# Changes to a minibinder against UPF0102 protein IPMB12_00420

The target is UPF0102 protein IPMB12_00420 from Zophobihabitans entericus.

Target sequence: MPTRNSGTRSLNKRQIGTRFEIIARDFLQHHGLIFIDQNCYFKGGEIDLIMQDGLCWVFVEVRFRRNSHFGSAAATVNSSKQQRLITSAMLWLQRQGLNPETEEYRFDIFAITGQEKQWITHVFGA

Starting binder sequence: QEIRLEVNGHEFSFRVDASADELRRLMRRVSEVIREAAAKGDDPALEELDAFFMTVLIFYRKAKRQ

Computed backbone of the complex, before any changes:
């Protein structure tokens, strides 16, 4: 038998983040949202998850706290992070050939605190 | 040329030269059926509907670029 503690497979930060994004995606799909893309990178920012709710593009920030000692994962997004997310979303829409001025979109948070899941819609702007 | 899907008694189709407005209306109709399938836990239907929606979305993006 090899190793390990790794019978518990060694997970790096990226693998852990991907797991939480899968949890968010599955939850949102069971609420009727359509999965579009994930882990989209831009200069100065990143979008964790992109879904569609009807005709509305939904840009989702996935957050995790191991437990409430570190504050709730649902805590608000500071204005600097908010601005980077807005900028990334605008760039993503433009990459799709879409005009942000004519598209419907919103920003949501999917927060996991321990085992508790919270989906918070329309968290800022637009 | 048309692209079609039939699932759970719903039938969807669109012409490959459909307008952005027509495709937008189709996406709305498909998403209503997606919500029904999600509420029922009908994963096979969801898989088909999601794939079809993504196809419609491709043509929607093309139509919007004009």
């Amino acid at each position: 038998m090899p190793t390990r503690n790794s019978g518990t497979r060694s997970l790096n930060k990226r693998q852990i983040g991907t797991r939480f994004e899968i949890i968010a995606r599955d939850f949102l799909q069971h609420h009727g949202l359509i999965f579009i893309d994930q882990n989209c990178y831009f200069k100065g920012g990143e979008i964790d998850l992109i879904m569609q709710d009807g005709l509305c593009w939904v840009f989702v920030e996935v957050r995790f706290r191991r437990n409430s000692h570190f504050g709730s994962a649902a805590a608000t997004v500071n204005s600097s992070k908010q601005q980077r997310l807005i900028t990334s979303a605008m760039l993503w829409l433009q990459r799709q050939g879409l005009n942000p001025e004519t598209e419907e979109y919103r920003f949501d948070i999917f927060a996991i605190t321990g085992q508790e899941k919270q989906w918070i819609t329309h968290v800022f702007g637009a | 040329q048309e692209i079609r899907l039939e699932v759970n008694g719903h039938e969807f189709s669109f012409r490959v030269d459909a307008s952005a407005d027509e495709l937008r209306r189709l996406m709305r109709r498909v998403s209503e059926v997606i919500r029904e399938a999600a509420a029922k836990g009908d994963d096979p239907a969801l898989e088909e509907l999601d794939a079809f929606f993504m196809t419609v979305l491709i043509f929607y993006r093309k139509a919007k670029r004009q």

All structures and effects on binding described here are computed predictions, not measurements.

1. In the starting design, the first baseline, binder Arg61 hydrogen-bonds to target Gln96 and rests against it and Leu98. What happens on changing arginine 61 to lysine? Result: The change is predicted to diminish binding greatly and is dropped. No reliable bound arrangement emerges, which suggests that positive charge alone is not enough here.

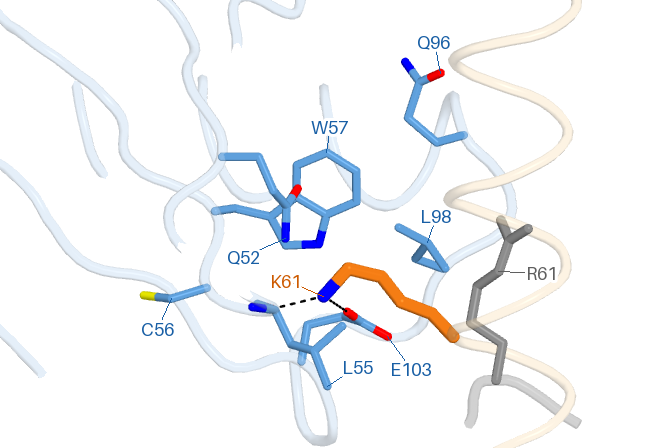
Arginine 61 to lysine, with the old side chain gray, the new one orange and target residues, including Trp57, Gln96 and Leu98, blue. Here and below, any dashes link polar atoms that lie close in one sampled model; a bond that most other predictions lack is treated as absent in the text.

2. Binder Asp50, in helix 2, only grazes target Gln29 and Ile34. How does changing aspartate 50 to asparagine fare? Result: The variant is inferior by the score, so Asp50 stays. Asn50 meets target Phe35, but the binder shifts. Helix 1 gains contacts, while the links from binder Arg35 to target Asp53 and binder Tyr60 to target Glu103 are among those lost. The losses may outweigh the gains.

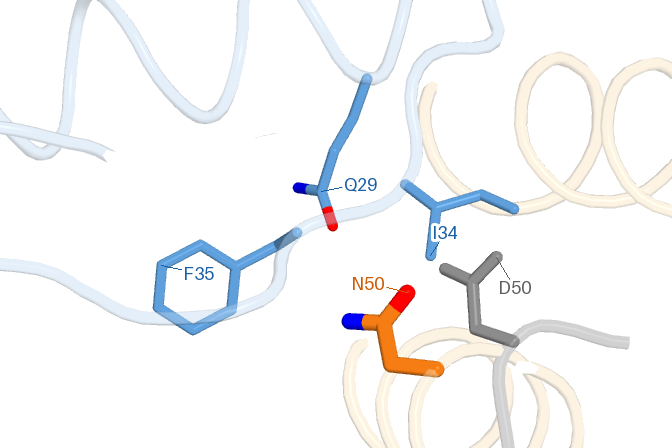
Aspartate 50 to asparagine, with target Gln29, Ile34 and Phe35.

3. Binder Arg61 reaches from helix 2 to target Gln96 and Leu98. What follows from changing arginine 61 to serine? Result: This is predicted to be harmful and is not kept. The binder cannot be placed with confidence; serine is probably too short to reach those neighbors.

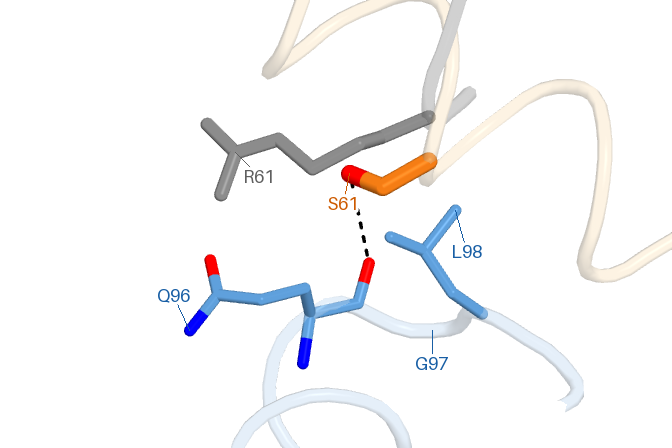
Arginine 61 to serine, with target Gln96, Gly97 and Leu98.

4. What does changing aspartate 50 to leucine do, where the binder brushes target Gln29 and Ile34? Result: It is predicted to diminish binding, and the baseline stands. The modelled complex is uncertain, though one possibility is that this site prefers a polar side chain.

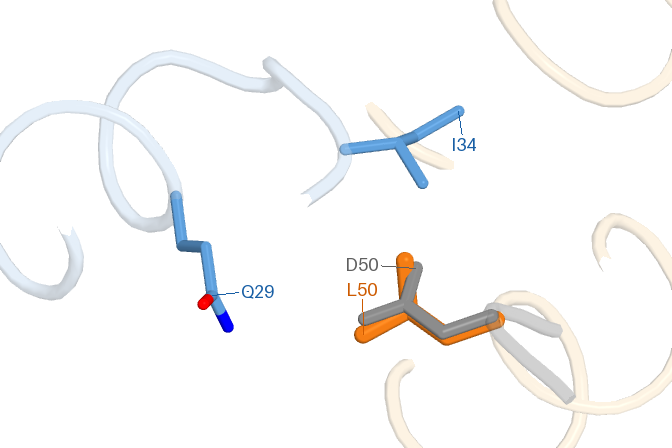
Aspartate 50 to leucine, with target Gln29 and Ile34.

5. Near the end of helix 2, binder Arg65 hydrogen-bonds to the backbone of target Gln96 and touches Gly97. What comes of changing arginine 65 to glutamate? Result: The variant is far inferior by the score and is discarded. It has no dependable placement. Glutamate cannot donate a hydrogen bond to a backbone carbonyl and also reverses the charge, either of which could matter.

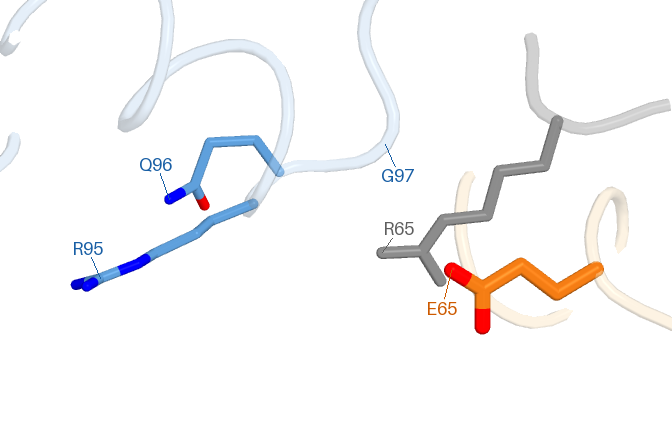
Arginine 65 to glutamate, laid onto the earlier design's pose, with target Arg95, Gln96 and Gly97.

6. Binder Asp43, in helix 2, has no consistent contact with the target. Does changing aspartate 43 to glutamate matter? Result: It is predicted to boost binding and enters the baseline. Glu43 lightly touches target His30, and binder Tyr60 now lies against target Glu103. The extra methylene probably helps the same charge reach the histidine.

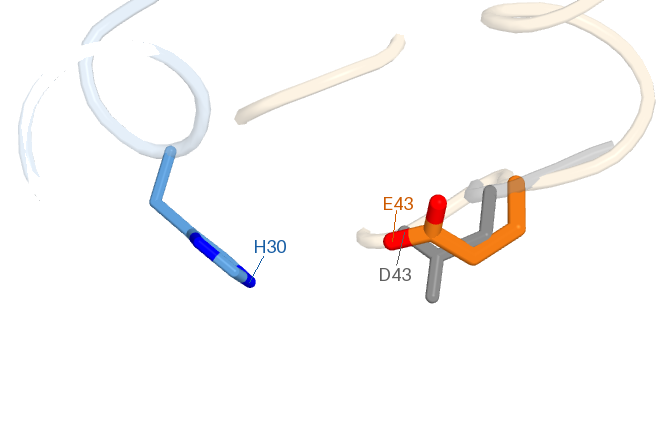
Aspartate 43 to glutamate, with target His30.

7. One turn along the helix, binder Leu46 lacks a steady target partner. What is the effect of changing leucine 46 to methionine? Result: The change is predicted to be helpful and is carried forward. Met46 settles against target His30, plausibly because its longer, unbranched chain spans a gap that leucine cannot.

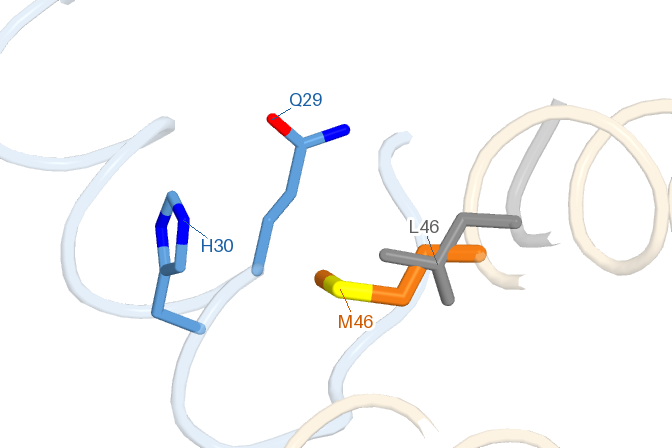
Leucine 46 to methionine, with target Gln29 and His30.

8. In helix 1, binder Ile34 sits against the target's Gly32 and its own Ile34 counterpart there. How does the design respond to changing isoleucine 34 to phenylalanine? Result: It is superior by the score and becomes the baseline. Phe34 covers target Gln29, Gly32, Leu33 and Ile34. Binder Ser31, Met46 and Phe53 also gain contacts, though binder Met27 leaves target Leu55. A flat ring likely suits the backbone exposed around the glycine.

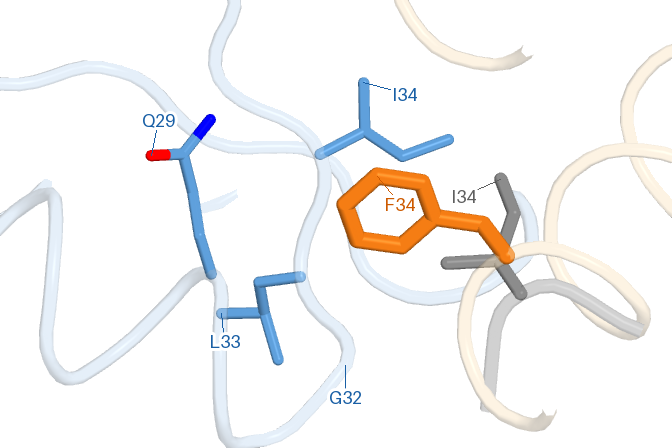
Isoleucine 34 to phenylalanine, with target Gln29, Gly32, Leu33 and Ile34.

9. Binder Phe34 now spans target Gln29 and Gly32 through Ile34. What about changing phenylalanine 34 to tryptophan? Result: This is predicted to be very harmful, so Phe34 remains. No trustworthy complex is obtained, perhaps because the double ring is too bulky for the space.

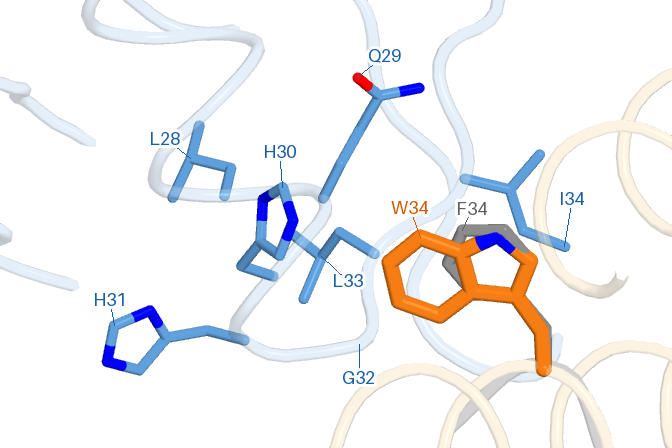
Phenylalanine 34 to tryptophan, laid onto the earlier design's pose, with target Leu28 through Ile34.

10. In this baseline, binder Arg61 lies along target Gln96 and hydrogen-bonds to its backbone. How does changing arginine 61 to asparagine turn out? Result: It is predicted to diminish binding sharply and is set aside. Asn61 scarcely reaches Gln96, and binder Tyr60 loses its hydrogen bond to target Glu103. A short polar group apparently cannot replace arginine's packing.

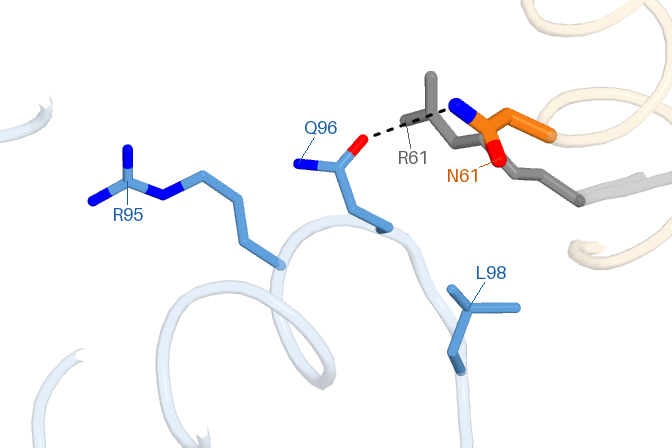
Arginine 61 to asparagine, with target Arg95, Gln96 and Leu98.

11. Binder Arg24, in helix 1, leans on target Leu55 and forms a salt bridge with Glu103. What does changing arginine 24 to phenylalanine bring? Result: By the score it is far inferior, and Arg24 stays. The binder's position becomes uncertain. A rigid, uncharged ring may be a poor match beside the target's carboxylate.

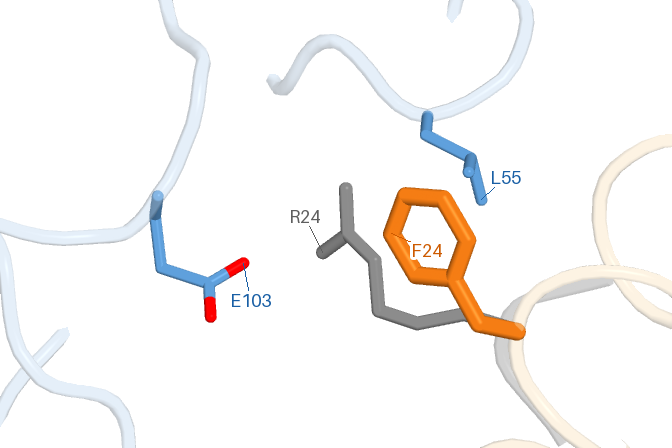
Arginine 24 to phenylalanine, with target Leu55 and Glu103.

12. From helix 1, binder Arg35 pairs with target Asp53, touches Gly32 and hydrogen-bonds to the His31 backbone. What happens on changing arginine 35 to lysine? Result: The change is predicted to be harmless but offers no clear gain and is not adopted. Lys35 keeps the salt bridge and packing and bonds to the target's Gly32 backbone instead, so either long cation seems to serve.

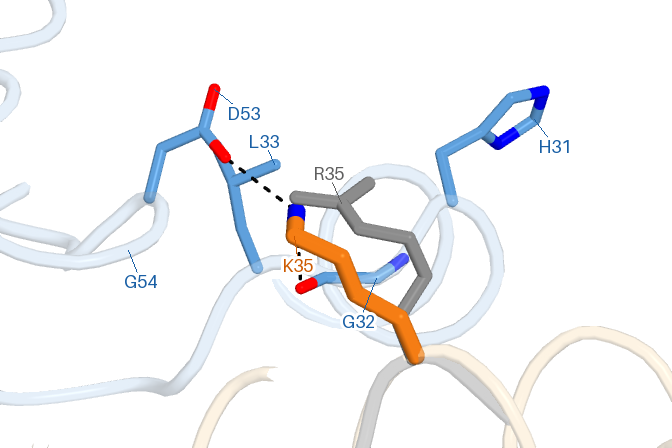
Arginine 35 to lysine, with target His31, Gly32 and Asp53.

13. Binder Ala38, in helix 1, contacts target His30. How does changing alanine 38 to valine fare? Result: It is predicted to be strongly harmful and is rejected. Val38 still meets His30, but binder Phe34 and Met46 lose target Gln29, and binder Ser31 no longer packs against target Gly54. The branched side chain may wedge the surfaces apart.

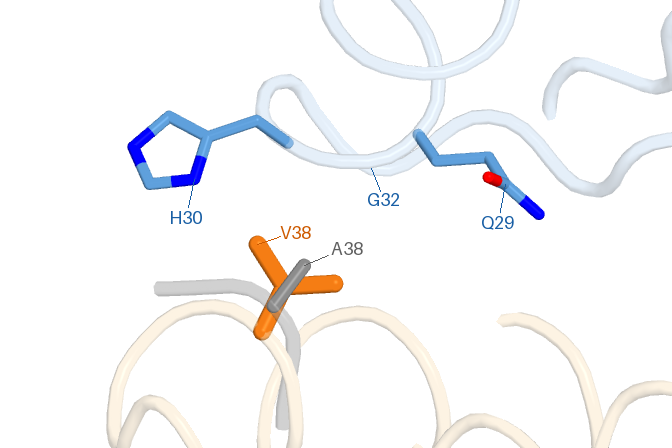
Alanine 38 to valine, with target Gln29, His30 and Gly32.

14. Binder Asp50 now skims target Ile34 and Phe35. What does changing aspartate 50 to asparagine do on this baseline? Result: Here it is predicted to boost binding, and it is kept. Asn50 hydrogen-bonds to target Gln29 and the Phe35 backbone and rests on Phe35, while binder Glu43 closes in on target His30. Unlike a carboxylate, the amide can donate hydrogen bonds. The changes kept since step 2 may position it to do so, but none can be singled out.

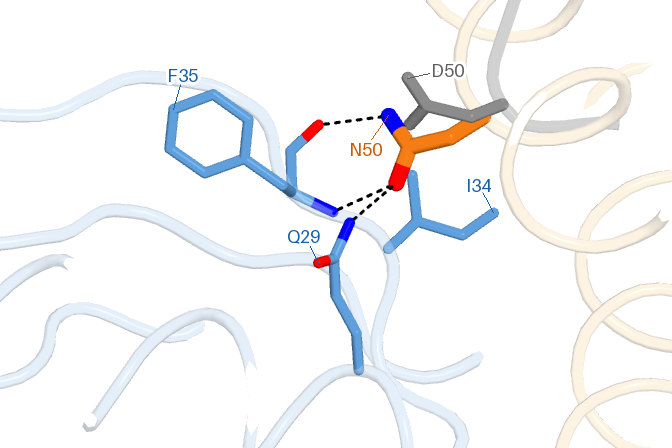
Aspartate 50 to asparagine, with target Gln29, Ile34 and Phe35.

15. Binder Arg61 both contacts and hydrogen-bonds to target Gln96. What follows from changing arginine 61 to methionine? Result: The two designs are about level by the score, and Arg61 is retained. Met61 lies against Gln96 without a hydrogen bond, suggesting that long-reaching packing matters more than charge. Lysine is also long, and the contacts do not explain its poor showing on the starting design.

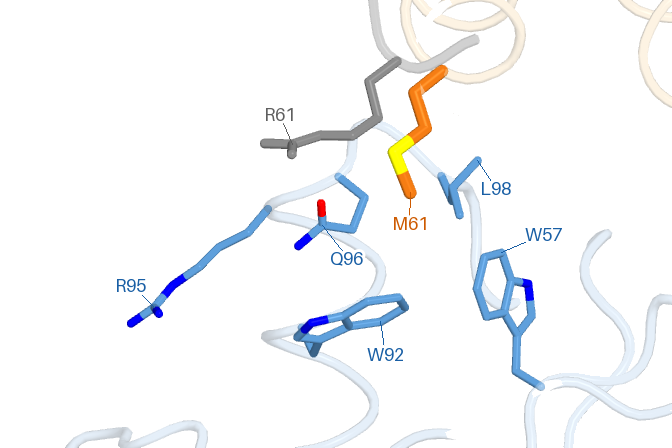
Arginine 61 to methionine, with target Trp57, Trp92, Gln96 and Leu98.

16. Binder Arg24 still touches target Leu55 and pairs with Glu103. Does changing arginine 24 to lysine matter? Result: It is predicted to leave binding about the same, and the baseline holds. Lys24 keeps the Leu55 contact without the salt bridge, so that bridge appears dispensable when a flexible, positive side chain remains.

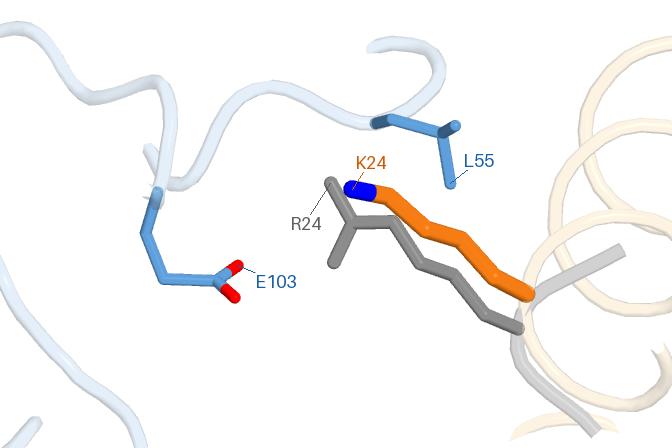
Arginine 24 to lysine, with target Leu55 and Glu103.

17. Binder Phe34 lies across target Gln29, Gly32, Leu33 and Ile34. What comes of changing phenylalanine 34 to tyrosine? Result: This is predicted to be harmless, with no clear benefit, so Phe34 stays. Tyr34 preserves those contacts and adds a hydrogen bond to the target's Leu33 backbone. That bond may only repay the cost of taking the hydroxyl out of water.

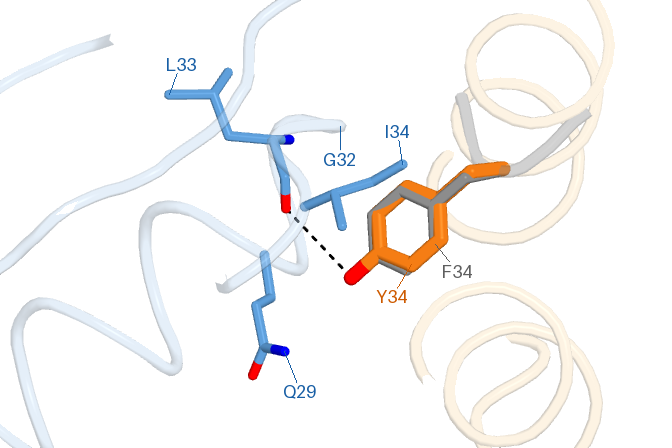
Phenylalanine 34 to tyrosine, with target Gln29, Gly32, Leu33 and Ile34.

The best design is the baseline from step 14. It combines isoleucine 34 to phenylalanine, aspartate 43 to glutamate, leucine 46 to methionine and aspartate 50 to asparagine. It is far superior to the start by the score, and its interface is predicted with confidence.

Final binder sequence: QEIRLEVNGHEFSFRVDASADELRRLMRRVSEVFREAAAKGDEPAMEELNAFFMTVLIFYRKAKRQ

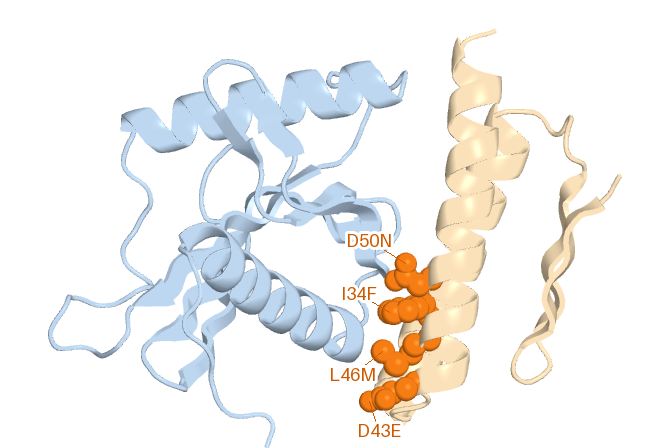
The whole final complex, with the target pale blue, the binder pale orange and side chains that differ from the start as orange spheres.

The predictions favor a binder that closely covers the target from Gln29 to Phe35. That calls for phenylalanine or tyrosine at binder position 34, a small alanine at 38, and the reach of Glu43 and Met46 toward target His30. With these in place, binder position 50 favors a hydrogen-bonding amide, although the same change is predicted to be harmful in the starting design.

Elsewhere, the predictions favor arginine or lysine at binder positions 24 and 35, facing target Leu55 and Asp53 respectively. Arginine or methionine suits position 61 against target Gln96, and arginine suits 65 beside the nearby target backbone. Binder Phe53, Met54 and Leu57 form a hydrophobic patch around target Ile36, though no step tests them.

The predictions disfavor excess bulk in the binder (tryptophan at 34, valine at 38), phenylalanine at 24, leucine at 50, lysine or short polar residues at 61, and glutamate at 65.